Designing a minibinder against LptB

LptB is the ATP-binding protein of the bacterial lipopolysaccharide export system, and the version used here came from Alphaproteobacteria. Nothing was measured at the bench: every structure and outcome below was computed.

Target sequence: MVTDTTTILECRGVVKRFGALAAVDGVDFTVQRGEVVGVGGPNGAGKTTFFDLISGLTPTTEGAIKLLGQDITGTAPHKLCHLGMARTFQLNSGFDHMSVFENVLVARAFGRRSSGGLVLTKQQDKEMARALLSEIGLDDIAAEKVAGIPILARKKLMVATALMNEPEILLLDEPVGGLTPPEIDEFIDLMLSLKSRGMTLVFIEHVMRFLTTVADRAVMMHQGKVIYDGAPDGLASDKTVSEVYLGSSGLGDAA

Starting binder, 64 residues: MTAKEFIKELEKIFKKQMKKHPELKKAFEELKEKADKSDEKEALIAAMEFQKLGAYAILKDEEK

Computed backbone of the complex, before any changes:
Amino acid sequence: MVTDTTTILECRGVVKRFGALAAVDGVDFTVQRGEVVGVGGPNGAGKTTFFDLISGLTPTTEGAIKLLGQDITGTAPHKLCHLGMARTFQLNSGFDHMSVFENVLVARAFGRRSSGGLVLTKQQDKEMARALLSEIGLDDIAAEKVAGIPILARKKLMVATALMNEPEILLLDEPVGGLTPPEIDEFIDLMLSLKSRGMTLVFIEHVMRFLTTVADRAVMMHQGKVIYDGAPDGLASDKTVSEVYLGSSGLGDAA
Amino acid sequence: MTAKEFIKELEKIFKKQMKKHPELKKAFEELKEKADKSDEKEALIAAMEFQKLGAYAILKDEEK
Repeated sequence: MVTDTTTILECRGVVKRFGALAAVDGVDFTVQRGEVVGVGGPNGAGKTTFFDLISGLTPTTEGAIKLLGQDITGTAPHKLCHLGMARTFQLNSGFDHMSVFENVLVARAFGRRSSGGLVLTKQQDKEMARALLSEIGLDDIAAEKVAGIPILARKKLMVATALMNEPEILLLDEPVGGLTPPEIDEFIDLMLSLKSRGMTLVFIEHVMRFLTTVADRAVMMHQGKVIYDGAPDGLASDKTVSEVYLGSSGLGDAA
Repeated sequence: MTAKEFIKELEKIFKKQMKKHPELKKAFEELKEKADKSDEKEALIAAMEFQKLGAYAILKDEEK
């Protein structure tokens, strides 16, 4: 990381076609170190497909993706965690039969391993897991099996497992889905805490209060293209965004 | 790398652990079954989740 330490993620002309459908259609996208970027737009706008391309779950049709200056186009998703990218998923990624604490330790075992000092390294992992669980408010249920914990706690756990890899950039796909308004406020507090630590975050959300409260920058997608890239407080006055948001069903699925 | 290719690599990597840990072997068989019934993205996610379990099994074996 010598030539450009401020740009963490760069996408140039990224395209994904499923047959004749261009689900992502020529997207340019950059993220600076410490920046919090919210990606919005109606259902079917290409947001999740775009995250899938960045995180290697789906191959690009065209274009290039760089992470920390390294070309990661075509890189398998299981390798990206070793390059500094972490992503939470809408699917339940917790291990329901294991405790909250064990879920966090499993994530660390996968992501960042060192051969030297194994005994001390394992104790440091446990100390890190306890500290992280305390920081996010899950320490009092650390011994509980994940199957029995509330949905807000499961969402927080998904973030905790991603953080155990000490990522350079964290991707969150609709992290507040299914939460009540008070629970969303708690999750906003978590996100603001991560932001205050200088973390680089990119998230997809349709809950505009979440997006405008948390993000430094808003990127709005429609029909596979970026239609707005700017300050969140400019969204209400942007004519193109307003027309798309008012005219969208919000329930459509482009995939 | 396809989900099938990834799963083949996971079988190689965790062969010993699966022999030692029947629950890990069971999870691997469930992974294969899920991969046959799921789209590529879901199969890749499931494979990554299994990889975490395999890595954890190695660490638990080293504690003993």

The site combined helices and loops. On the target, L57, P77, H78 and F89 lined one end, while F95, M98, V106 and F110 formed a greasy patch near the acidic E102 and a loop around L120. The binder lay across it mainly with its third helix. Each variant was made from, and compared with, the working design, meaning the best one so far.

The first variant combined L44Q, M48H and K52S. Binder L44 had rested on target L57, M48 on P77 and H78, and K52 on F95, V106 and F110. The calculation strongly disfavored it and found no reliable pose. Putting small or polar side chains against so much nonpolar surface probably cost packing.

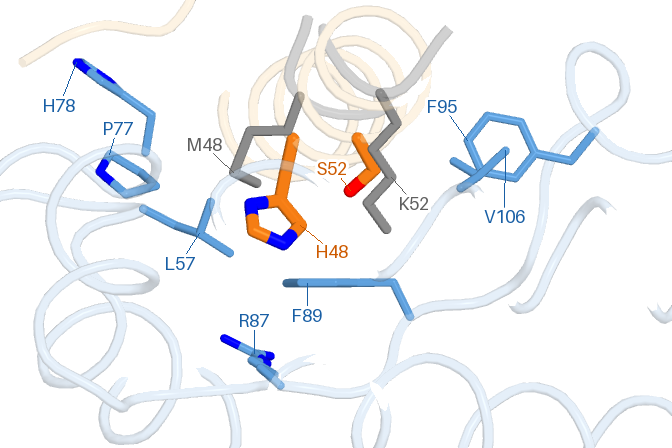
M48H and K52S near target P77, H78, F95 and V106, with old side chains gray, new ones orange and target residues blue. Here and below, any dashes link polar atoms that lie close in one sampled model; the discussion ignores those that don't recur across predictions.

Next came I45F, E49Y and L59Q, where the old residues touched target L57, F89 and L91, then S93 and F95, then A109, respectively. Predicted affinity was much lower. With no dependable placement, crowding by the two new rings was only a possible explanation.

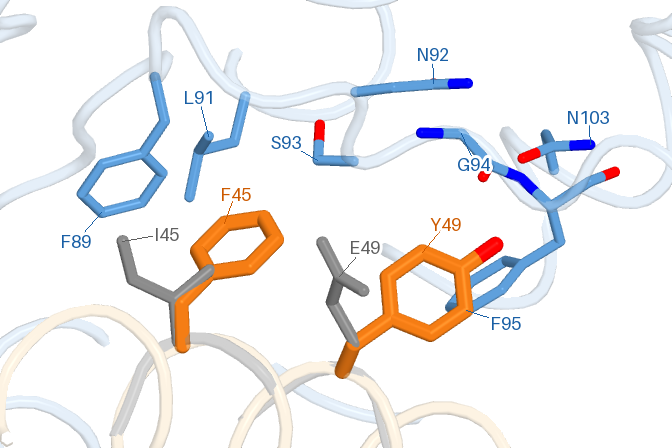
E49Y and I45F laid onto the earlier pose, near target F89, L91 and F95.

I45G removed the side chain that met target L57, F89 and L91, while E62L replaced one that only grazed L118 and K122. The pair was predicted to destabilize the complex severely, and the binder's position became uncertain. Glycine offers little packing and tends to loosen helices, which may have contributed.

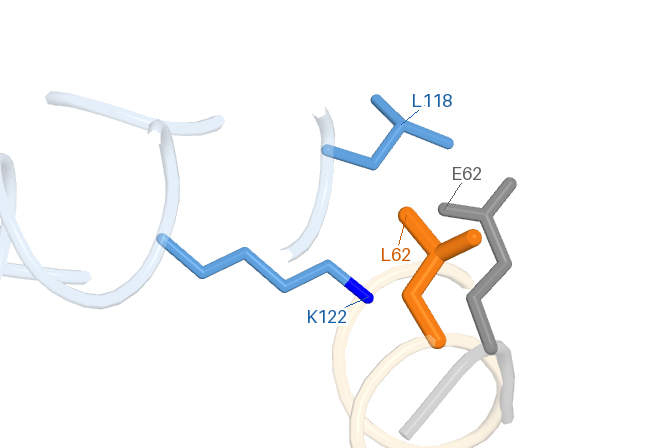
E62L laid onto the earlier pose, beside target L118 and K122.

Another variant joined I45F and E49Q, at the contacts with target F89 and F95, to E63D, whose glutamate lay against target K122. It was heavily disfavored by the calculation. No trustworthy pose emerged to show which change mattered.

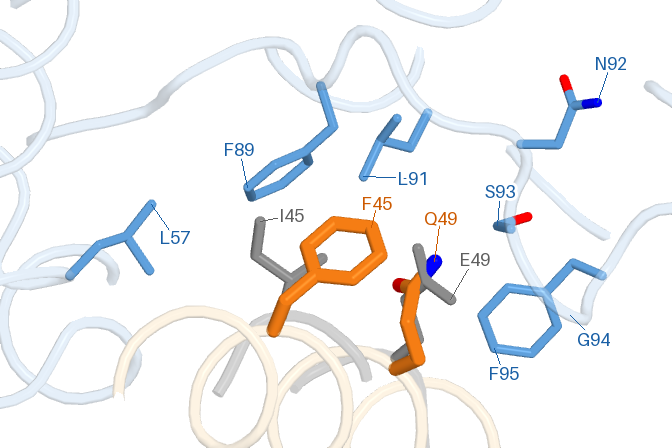
I45F and E49Q near target L57, F89, N92 and F95.

E40D altered a residue with no lasting target contact, while L44Y and I45A altered two that shared target L57. Predicted affinity fell sharply, and the model could not settle the binder. Alanine may have left a gap that the neighboring tyrosine did not fill.

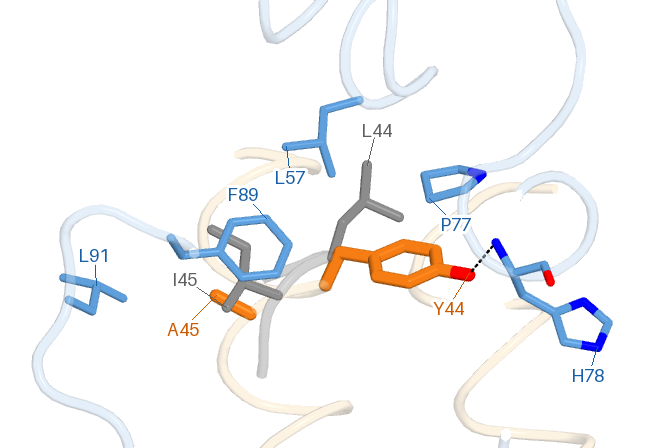
L44Y and I45A near target L57, P77 and F89.

E49R, A55K and E63L changed the charge at residues touching target F95, A109 and K122, respectively. The calculation went strongly against this set and gave no clear pose. Lysine may have been too long for the space alanine had occupied.

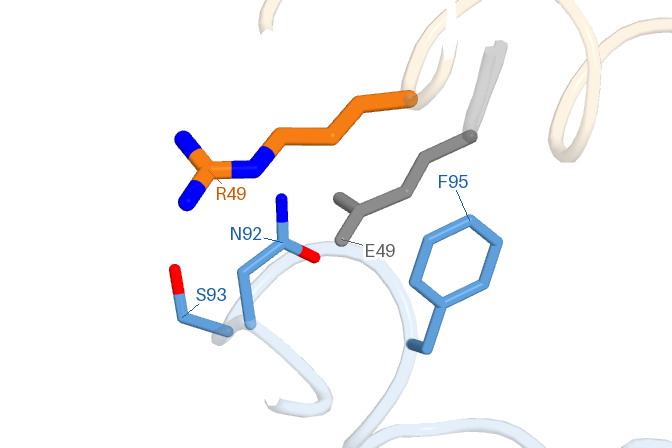
E49R beside target N92, S93 and F95.

L44V shortened the residue on target L57, K52R enlarged the one on F95, V106 and F110, and A55K lengthened the one on A109. Together they were predicted to destabilize the complex. The placement was unreliable, but two bulky positive groups would plausibly suit that greasy patch poorly.

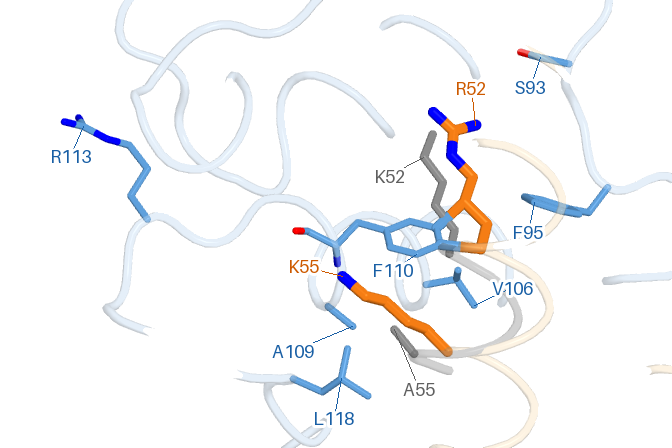
K52R and A55K near target F95, V106, A109 and F110.

F6L changed a first-helix contact with target H78, and K52P replaced the lysine lying across F95, V106 and F110. Predicted affinity was lower, with no convincing pose. Proline lacks the backbone hydrogen bond donor that a helix needs, making it the likelier culprit.

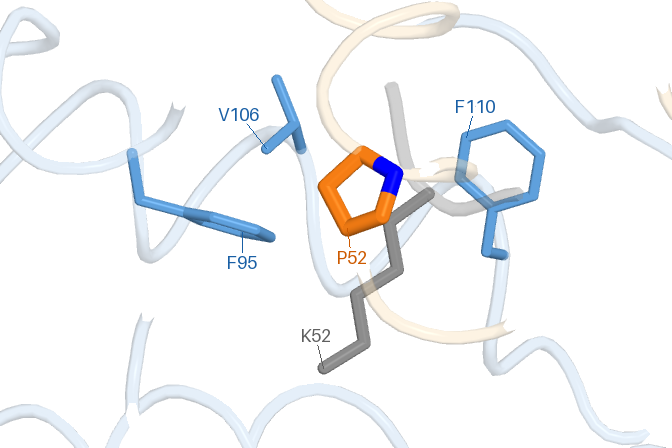
K52P beside target F95, V106 and F110.

Q51M, Y56F and E62I each made a side chain less polar. The originals had touched target F110, then M98, L105 and V106, and, faintly, L118 and K122. This variant was disfavored by the calculation. Its uncertain pose offered no explanation, but extra greasiness alone was evidently not enough.

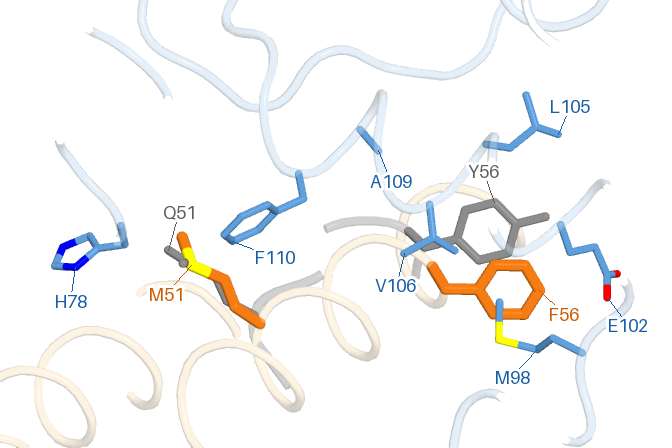
Y56F and Q51M near target M98, L105, V106 and F110.

E49Q neutralized the residue against target S93 and F95, and Y56H put a smaller ring where tyrosine met M98, L105 and V106. The calculation strongly favored the pair, which became the working design. In a shifted pose, Q49 hydrogen-bonded to target N92 and kept F95, while H56 hydrogen-bonded to E102 and packed on M98 and V106. Binder K52 also gained a hydrogen bond to target N103. Matching polar partners at the edges of the greasy patch probably helped, although neither change was tested alone, and E49Q had already appeared in a disfavored combination.

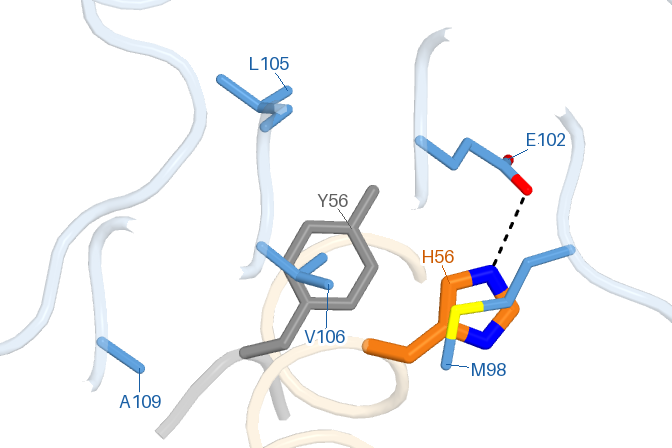
Y56H near target M98, E102, L105 and V106.

F6W, I45K and E62D followed. Binder F6 lay on target H78 and I45 on L57, while E62 now hydrogen-bonded to T121 and the backbone of L120 and T121. Predicted affinity dropped steeply. The pose moved, and although W6 and K45 kept their partners, D62 made no steady contact and binder K52 lost target N103. Aspartate, one carbon shorter than glutamate, may have been unable to reach the loop.

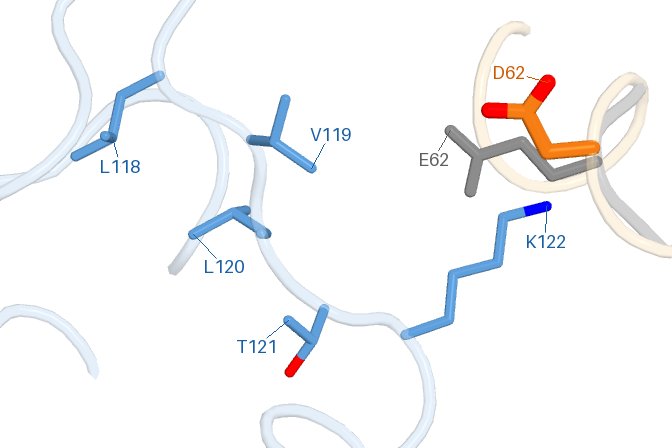
E62D beside the target loop from L118 to K122.

The next variant carried F14Y, L44W and K52M. Binder F14 had no regular contact, L44 touched target L57 and P77, and K52 lay on F95, V106 and F110 while bonding to N103. These changes were predicted to stabilize the complex, and all three joined the working design. Y14 only brushed target A109, but W44 spread over L57, A76, P77 and H78. M52 gave up the hydrogen bond, kept the packing and added A107. A broad ring and an uncharged, flexible chain probably covered these surfaces better, though their shares could not be separated.

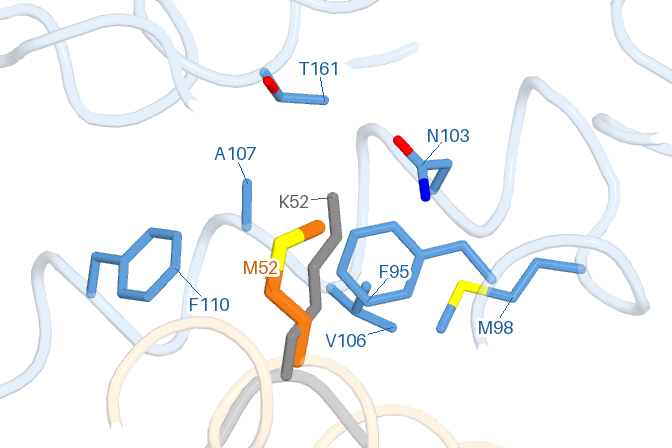
K52M among target F95, N103, V106, A107 and F110.

H56Y restored tyrosine where histidine now hydrogen-bonded to target H97 and E102, and I58V trimmed a contact with L118. The calculation disfavored this by a wide margin. Y56 returned to target M98, L105 and V106 without those bonds, V58 lost steady contact, and in the shifted pose binder Q49 let go of target N92. This suggested that histidine helped hold the arrangement, though the shorter valine may also have hurt.

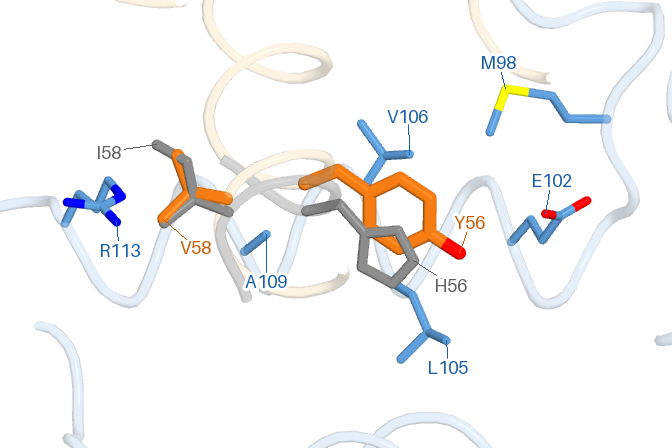
H56Y and I58V, with the old binder laid onto the new pose, near target M98, E102 and V106.

L53E, K60W and E62R replaced, in turn, the packing on target G94 and F95, a salt bridge to E102, and hydrogen bonds to the L120 and T121 backbone. Predicted affinity was far lower, and no firm pose remained. An acid against a phenyl ring, a lost charge pair and a reversed charge at the loop could each have contributed.

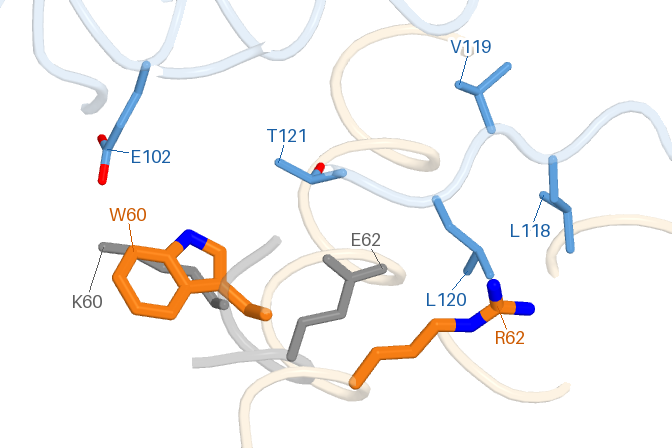
E62R and K60W near target E102, L120 and T121.

F6M, M48D and L59A changed residues that packed on target H78, on P77 and F89, and on E102, L105 and L120, respectively. The set was predicted to destabilize the complex greatly. The binder could not be placed with confidence, perhaps because aspartate and alanine stripped away nonpolar cover.

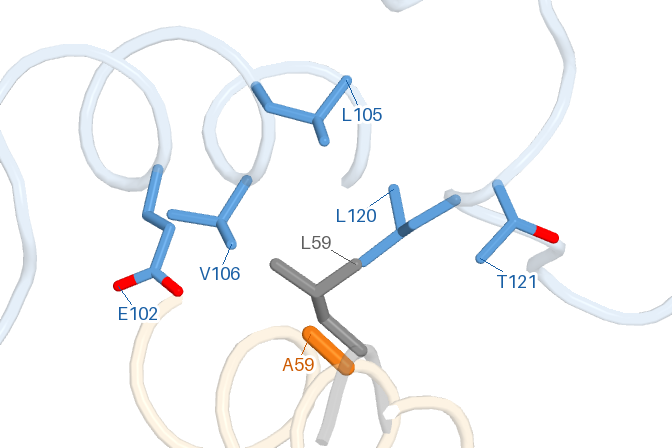
L59A laid onto the earlier pose, near target E102, L105 and L120.

Q49M, L59I and E62S altered the residue bonded to target N92 and the Q90 backbone, the one against L105 and L120, and the one bonded to the L120 and T121 backbone. The calculation strongly disfavored them and left the pose unresolved. Methionine cannot reproduce an amide's hydrogen bonds, and serine was probably too short for the loop.

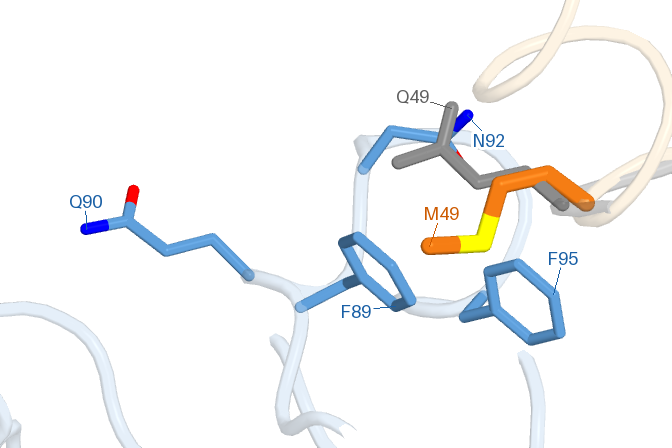
Q49M near target F89, Q90, N92 and F95.

The best design overall therefore carried F14Y, L44W, E49Q, K52M and Y56H. It had a confidently modelled interface and much higher predicted affinity than the start.

Final binder: MTAKEFIKELEKIYKKQMKKHPELKKAFEELKEKADKSDEKEAWIAAMQFQMLGAHAILKDEEK

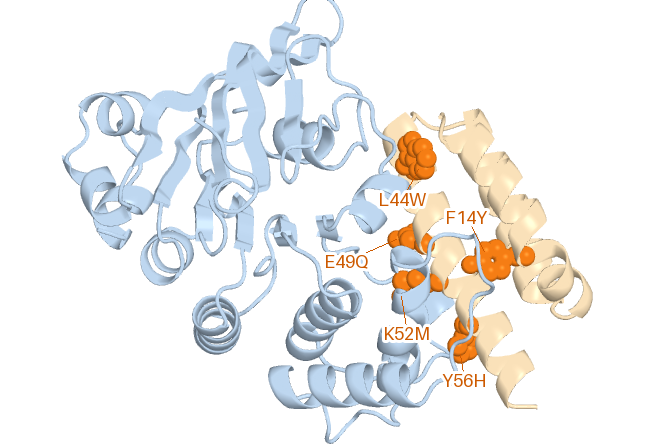
The whole final complex, with the target pale blue, the binder pale orange and the changed side chains as orange spheres.

For this target, the predictions favor a helix with nonpolar packing held between specific polar contacts. On the binder, that means tryptophan at 44 over target L57 and P77, methionine at 52 against F95, V106 and F110, and nonpolar side chains at 45, 48, 53, 58 and 59, with a small one at 55. The favored polar set is glutamine at 49 for target N92, histidine at 56 for H97 and E102, lysines at 41 and 60 for D52 and E102, and glutamate at 62 for the backbone of L120 and T121.

The predictions argue against proline or glycine in this helix, added charges on the greasy patches, a larger ring at 56, and shortening the side chains that reach the target's L118 to T121 loop. Every variant combined several changes, so these preferences remain inferences about individual positions.